# Designing a minibinder against a Vagococcus universal stress protein

The target is a universal stress protein from Vagococcus, or possibly one domain of it.

Target sequence: MSNSGKYSKILVGVDDSENARRAFFEAAHIAKRNNATLYIVHVVNNIMGYLTEEALSQLQEEGHELCRNLQEQVETIGLKEMIIISEVGSPKQLIAKDLPSIYEVDLLVLGATGKHRLQESVLGSLPHYATSHTDCNVLIVRR

The site combines loops with parts of helices. An 82-residue minibinder faces it, mainly through its third and fourth helices.

Starting binder: MLRETLEYAMEEYEDGRMSRQDVIDYLEDVLADPNLLDPQERAIAEKFIAYAKNPSVTRDDIDDQFAAAIFYLRREEARRNQ

All structures and outcomes here are computed predictions, not experimental measurements. Substitutions are always in the binder, and each step is made from, and compared with, the best design so far.

## Step 1: Q65A and A68V

What do Q65A and A68V do in helix 4, where Gln65 rests on target Met48 and Ala68 grazes target Asn45 and Tyr50?

The design ranks about the same, so neither is kept. Ala65 still meets Met48, while Val68 packs against Asn45 and Tyr50 and hydrogen-bonds to the latter through its backbone. Binder Arg75 loses its hydrogen bond to target Gln58, so gains and losses may cancel.

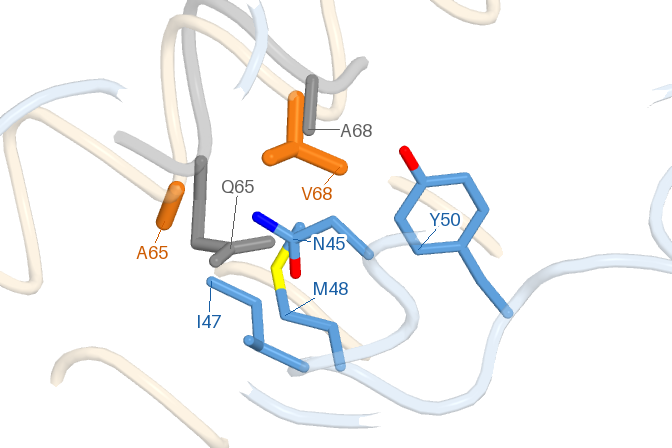
Q65A and A68V near target Asn45, Ile47, Met48 and Tyr50, with old side chains gray, new ones orange and target residues blue. These views use one predicted model apiece and draw its polar contacts as dashes; a bond that most other predictions lack is treated as absent in the text.

## Step 2: A67V

Ala67, in helix 4, only brushes target Leu118. What happens with A67V alone?

The modelled interaction is essentially unchanged, and the substitution is dropped. Valine reaches target Arg117 and Leu118, but binder Arg75 again loses its bond to target Gln58, perhaps offsetting the added packing.

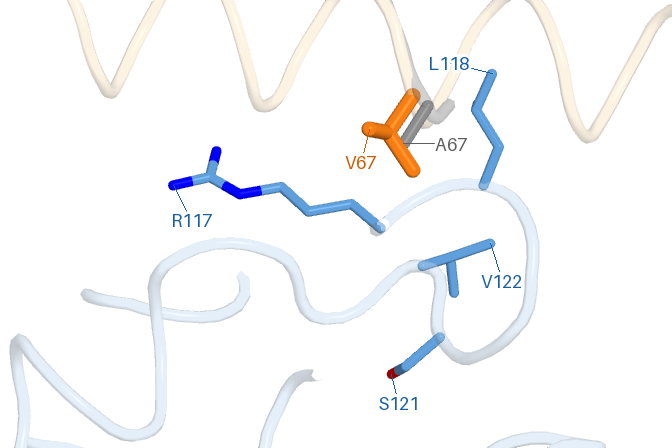
A67V beside target Arg117, Leu118, Ser121 and Val122.

## Step 3: Y51L and A67V

What if A67V, next to target Leu118, is joined by Y51L, which replaces a helix 3 ring lying on target Ile47 and Met48?

This pair underperforms in silico and is discarded. Leu51 keeps only Met48, and the binder shifts, bringing Val67 onto target Val122 and Gly124 and breaking binder Asp61's salt bridge to target Lys92. Since A67V alone is neutral, losing the broad tyrosine ring is the likely cause.

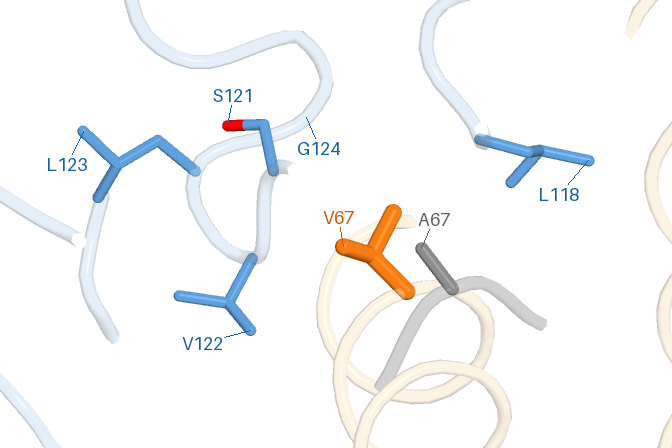
A67V near target Leu118, Ser121, Val122, Leu123 and Gly124.

## Step 4: D63L and F71Y

In helix 4, Asp63 forms a salt bridge with target Arg117, and Phe71 lies against target Val122. How do D63L and F71Y fare?

Together they rank better, and this becomes the best design so far. Leu63 packs against Arg117, and Tyr71 keeps the Val122 contact, though binder Arg75's bond to target Gln58 disappears. Arginine's long hydrocarbon stem may suit leucine, but neither substitution can be credited alone.

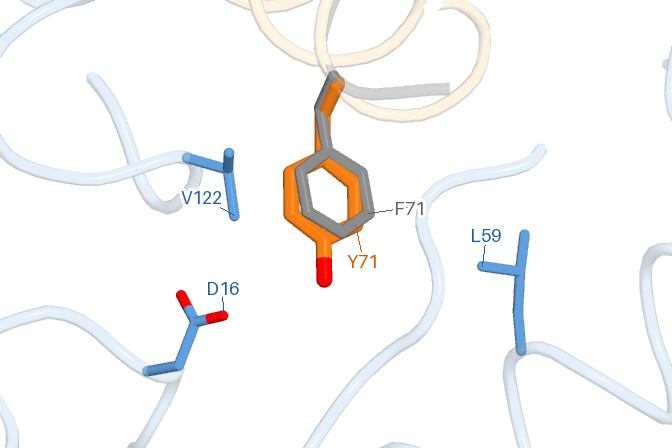
F71Y with target Asp16, Leu59 and Val122.

## Step 5: A69I

What comes of A69I, at a helix 4 position that hardly reaches target Tyr50?

The modelled interaction gets stronger, and Ile69 is carried forward. It packs on both target Met48 and Tyr50, probably covering nonpolar surface that alanine leaves open. Binder Tyr71 also gains a hydrogen bond to target Asp16, and the backbone of binder Ala68 gains one to Tyr50.

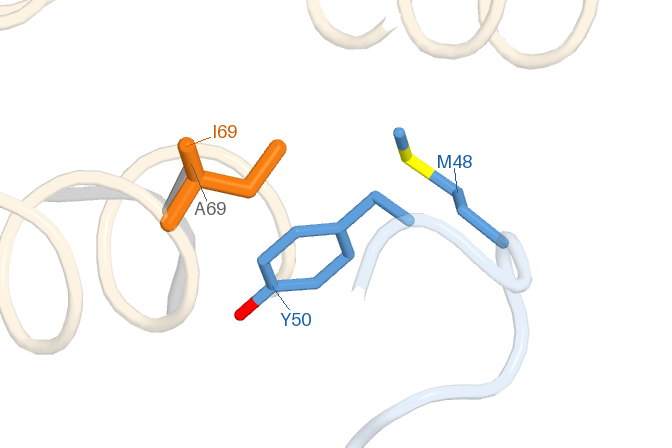
A69I beside target Met48 and Tyr50.

## Step 6: L63W and E76H

Leu63 leans on target Arg117, while Glu76, further along helix 4, has no lasting target contact. What do L63W and E76H change?

They are expected to hurt and are not kept. Trp63 lies on target Thr113 and Gly124 instead, and His76 finds no steady partner. Binder Asp60 and Asp64 lose salt bridges to Arg117, and binder Ile70 leaves target Leu118, suggesting that the bulky ring disturbs this loop.

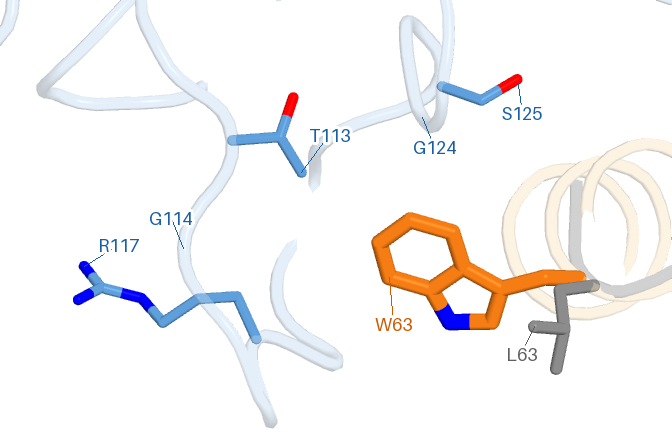
L63W among target Thr113, Gly114, Arg117, Gly124 and Ser125.

## Step 7: F48H and D61E

How does the design respond to F48H and D61E, given that Phe48 in helix 3 packs on target Met48 and Asp61 in helix 4 pairs with target Lys92?

It ranks far worse, and both are rejected. Neither new residue holds a steady contact, and new ones elsewhere, such as binder Arg75 with target Asp16, do not compensate. Histidine may be too polar for methionine, and glutamate's extra length may misplace the charge.

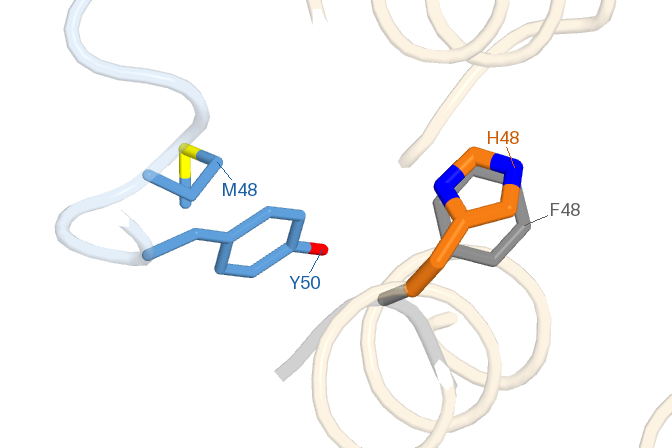
F48H near target Met48 and Tyr50.

## Step 8: A68K and R74D

Ala68 touches target Asn45 and bonds to target Tyr50 through its backbone, while Arg74 in the same helix skims target Leu118. What follows from A68K and R74D?

The variant underperforms badly in silico and is set aside. No reliable binding arrangement is predicted, so contacts cannot explain the result. Lysine may fit poorly in the close space at 68, or the charge reversal at 74 may be responsible.

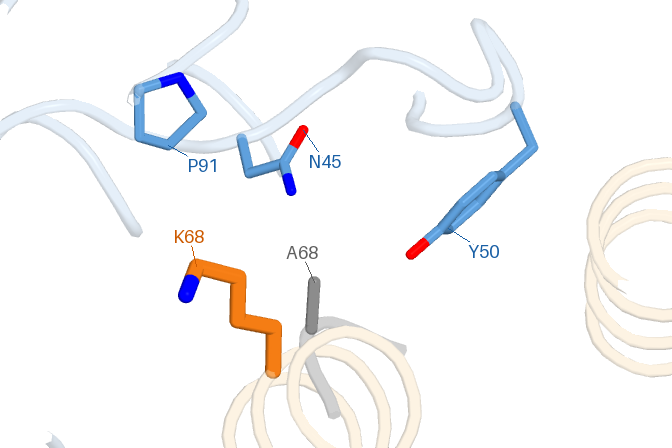
A68K with target Asn45, Tyr50 and Pro91.

## Step 9: Y71F and Y72E

What about Y71F and Y72E in helix 4, where Tyr71 meets target Asp16 and Val122, and Tyr72 spans target Tyr50, Leu51, Ala55 and Leu59?

The modelled interaction gets much weaker, so both tyrosines stay. Phe71 touches target Glu120 and Val122 but cannot hydrogen-bond to Asp16, and Glu72 retains only Leu51. Placing a charge on this largely nonpolar patch is plausibly the greater cost.

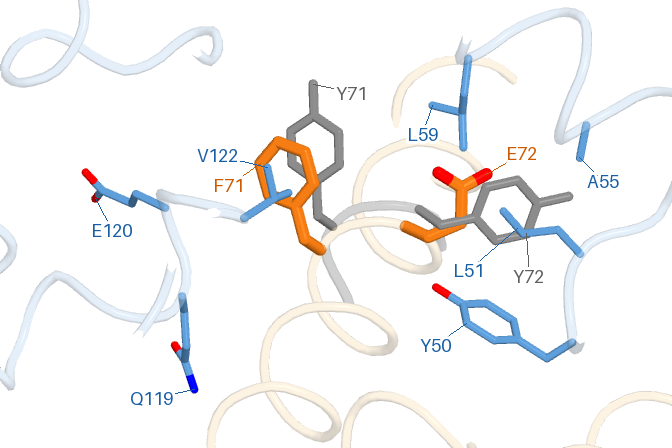
Y72E and Y71F near target Tyr50, Leu51, Ala55, Leu59, Gln119, Glu120 and Val122.

## Step 10: Q65E and Y72N

Gln65 now hydrogen-bonds to target Asn45 and packs on target Ile47 and Met48, while Tyr72 covers the patch from target Tyr50 to Leu59. Where do Q65E and Y72N lead?

The design ranks far worse and is dropped. Glu65 keeps Asn45 and Ile47 but loses Met48, and Asn72 reaches only Leu59. With step 9, this suggests that position 72 needs a large ring, though neither step changes it alone.

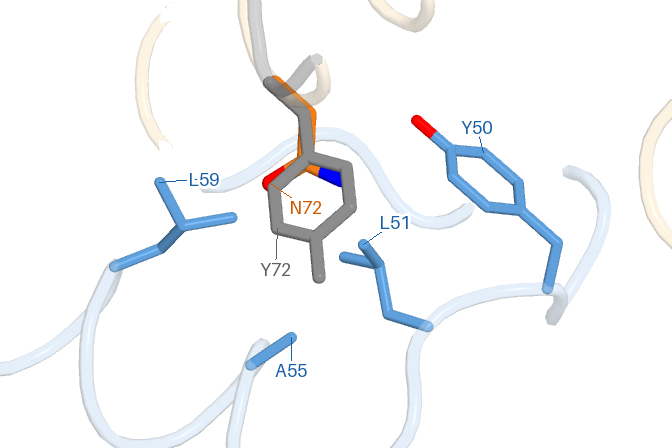
Y72N facing target Tyr50, Leu51, Ala55 and Leu59.

## Step 11: A68F and R75L

What is the effect of A68F, beside target Asn45 and Tyr50, with R75L, which replaces a helix 4 arginine that rests on target Leu59 and pairs with target Glu62?

The combination is expected to hurt and is not adopted. Phe68 spreads over target Asn45, Tyr50, Leu51 and Val122, but binder Tyr71 leaves target Asp16, and Leu75 scarcely reaches Leu59 or Glu62. Crowding or the lost salt bridge may outweigh the wider packing.

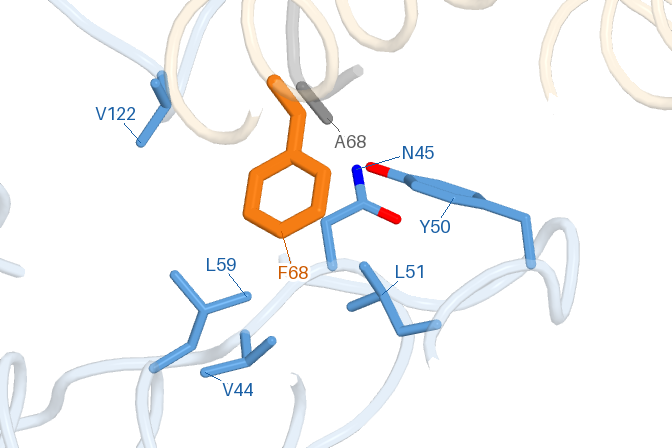
A68F among target Val44, Asn45, Tyr50, Leu51, Leu59 and Val122.

## Step 12: A67E and R75Q

Ala67 lightly touches target Leu118 and Val122, and Arg75 engages target Leu59 and Glu62. How do A67E and R75Q compare?

They underperform in silico, leaving the best design so far unchanged. Glu67 only grazes the mostly nonpolar target loop from Leu118 to Gly124, and Gln75 has no stable contact. As in step 11, removing the positive charge opposite Glu62 probably contributes.

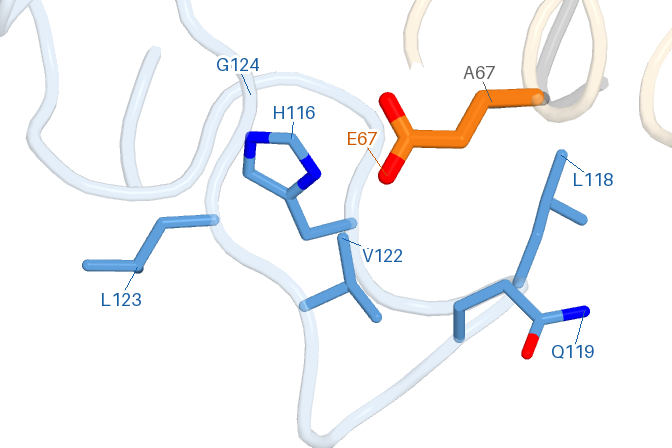
A67E near target His116, Leu118, Gln119, Val122, Leu123 and Gly124.

## Step 13: K47I and Q65V

What happens with K47I and Q65V, where Lys47 in helix 3 lies along target Gly49 and Tyr50, and Gln65 meets target Asn45, Ile47 and Met48?

The predicted interaction weakens sharply, and neither is retained. Ile47 of the binder packs on target Met48 and Tyr50, but binder Ile44 loses Tyr50. Val65 keeps its nonpolar contacts without the Asn45 hydrogen bond. These short, branched side chains may fit the loop less well than long, flexible ones.

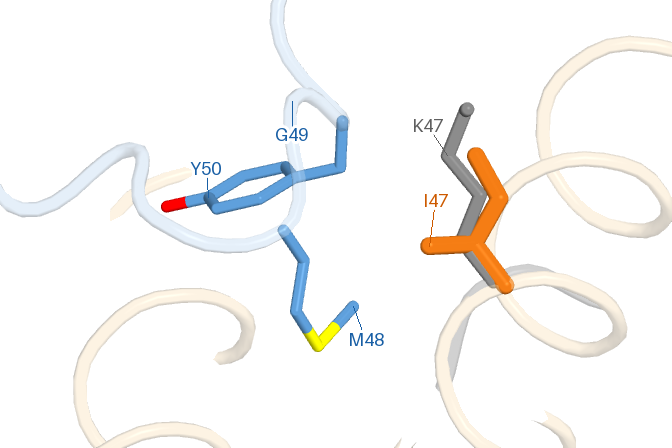
K47I beside target Met48, Gly49 and Tyr50.

## Step 14: L63K and R74M

Leu63 packs against target Arg117, and Arg74 makes only glancing contact with target Leu118. What do L63K and R74M bring?

This variant ranks far worse and is discarded. Neither new side chain settles on the target, and binder Asp60 loses its salt bridge to Arg117. Lysine may repel that arginine, though Arg74, also replaced in step 8, could matter in ways its contacts do not show.

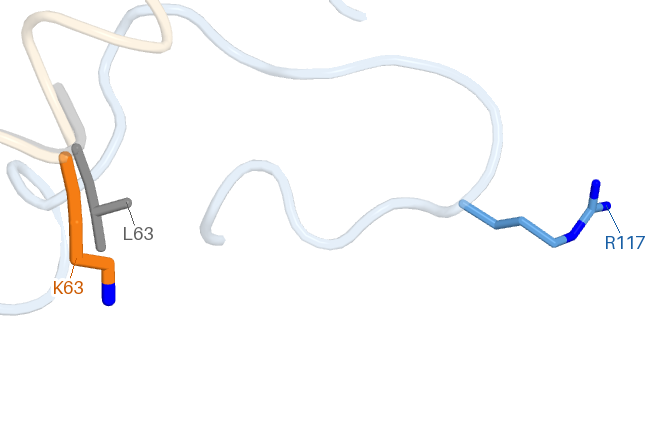
L63K with target Arg117.

## Step 15: L63I and I69A

How do L63I and I69A fare, with Leu63 starting against target Arg117 and Ile69 against target Met48 and Tyr50?

The modelled interaction gets weaker, so both are dropped. Ile63 still packs on Arg117, but Ala69 hardly touches Tyr50, and binder Ala68 loses its backbone bond to that residue. Undoing step 5 is the likelier cause.

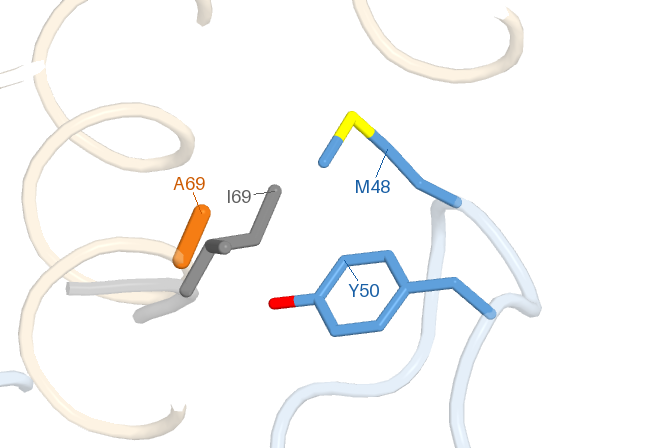
I69A near target Met48 and Tyr50.

## Step 16: F48Y and Y71R

Phe48 sits on target Met48, while Tyr71 hydrogen-bonds to target Asp16 and packs on target Val122. What results from F48Y and Y71R?

The pair ranks worse and is not kept. Tyr48 holds Met48, and Arg71 forms a salt bridge with Asp16 while still touching Val122. However, binder Ala68 loses its contacts with target Asn45 and Tyr50, so the new charge pair may come at the expense of fit nearby.

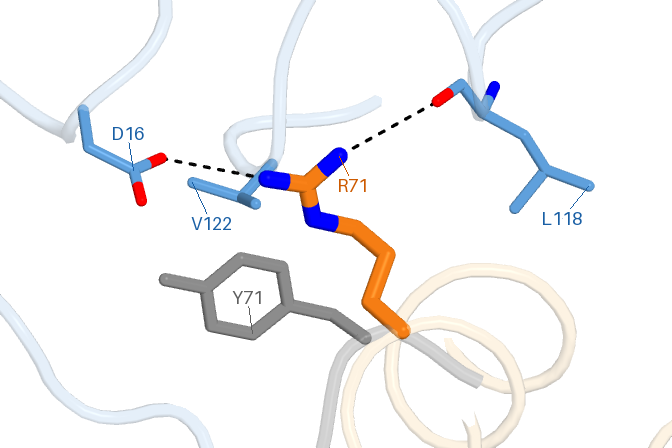
Y71R with target Asp16, Leu118 and Val122.

## Step 17: A67V and A68V

What do A67V and A68V do together, with Ala67 brushing target Leu118 and Val122, and Ala68 set against target Asn45 and Tyr50?

They outperform the best design so far in silico, and both are kept. Val68 packs on Asn45 and Tyr50, while Val67 lightly touches target Leu118, Ser121 and Val122. Binder Tyr71 loses target Asp16, so that bond appears dispensable. The valines bring no gain in steps 1 and 2, so their benefit may depend on each other or on the substitutions kept since.

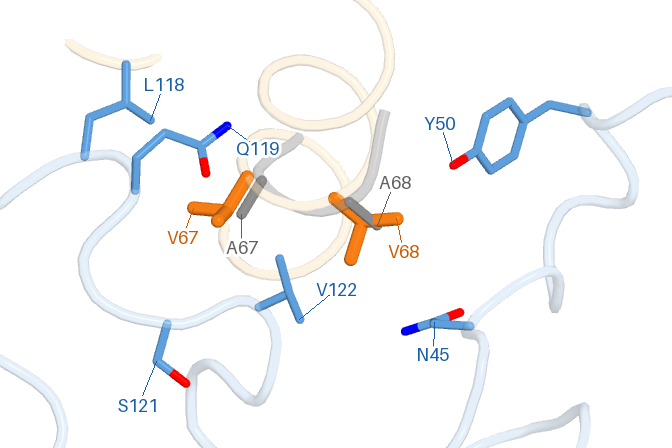
A68V and A67V near target Asn45, Tyr50, Leu118, Gln119, Ser121 and Val122.

## The overall best design

The design from step 17 carries D63L, A67V, A68V, A69I and F71Y. It ranks far better than the start, and its interface is predicted with confidence.

Final binder: MLRETLEYAMEEYEDGRMSRQDVIDYLEDVLADPNLLDPQERAIAEKFIAYAKNPSVTRDDILDQFVVIIYYLRREEARRNQ

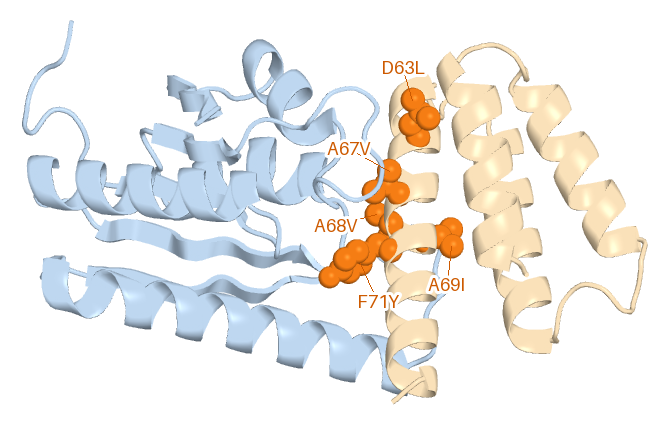
The whole final complex, with the target pale blue, the binder pale orange and side chains that differ from the start as orange spheres.

## What this target wants from a binder

The predictions favor close, largely nonpolar packing around target Ile47, Met48 and Tyr50. Binder Ile44, Lys47, Phe48 and Tyr51 supply it from helix 3, and Gln65, Val68 and Ile69 from helix 4, with Gln65 also hydrogen-bonding to target Asn45. Isoleucine at 69 is the only gain traced to a single substitution; most other preferences are inferred from pairs.

A large aromatic at binder position 72 is favored for the patch of target Tyr50, Leu51, Ala55 and Leu59. Binder Met10 and Ile70 cover target Leu118, and the ring at 71 covers target Val122. Leucine at 63 and valine at 67 accompany improvements, though neither makes firm contact in the final model.

The favored polar anchors are binder Asp61 and Asp64 against target Lys92, Asp64 also bonding to target Ser125, and binder Arg75 against target Glu62.

The predictions argue against losing the rings at binder positions 48, 51 and 72, shrinking 69, or replacing Arg74 or Arg75. They also discourage tryptophan or lysine at 63, glutamate at 61 or 67, phenylalanine or lysine at 68, arginine at 71, and short branched residues at 47 and 65 together. Overall, they favor modest nonpolar enlargements along helix 4 that leave the aromatic contacts and these anchors in place.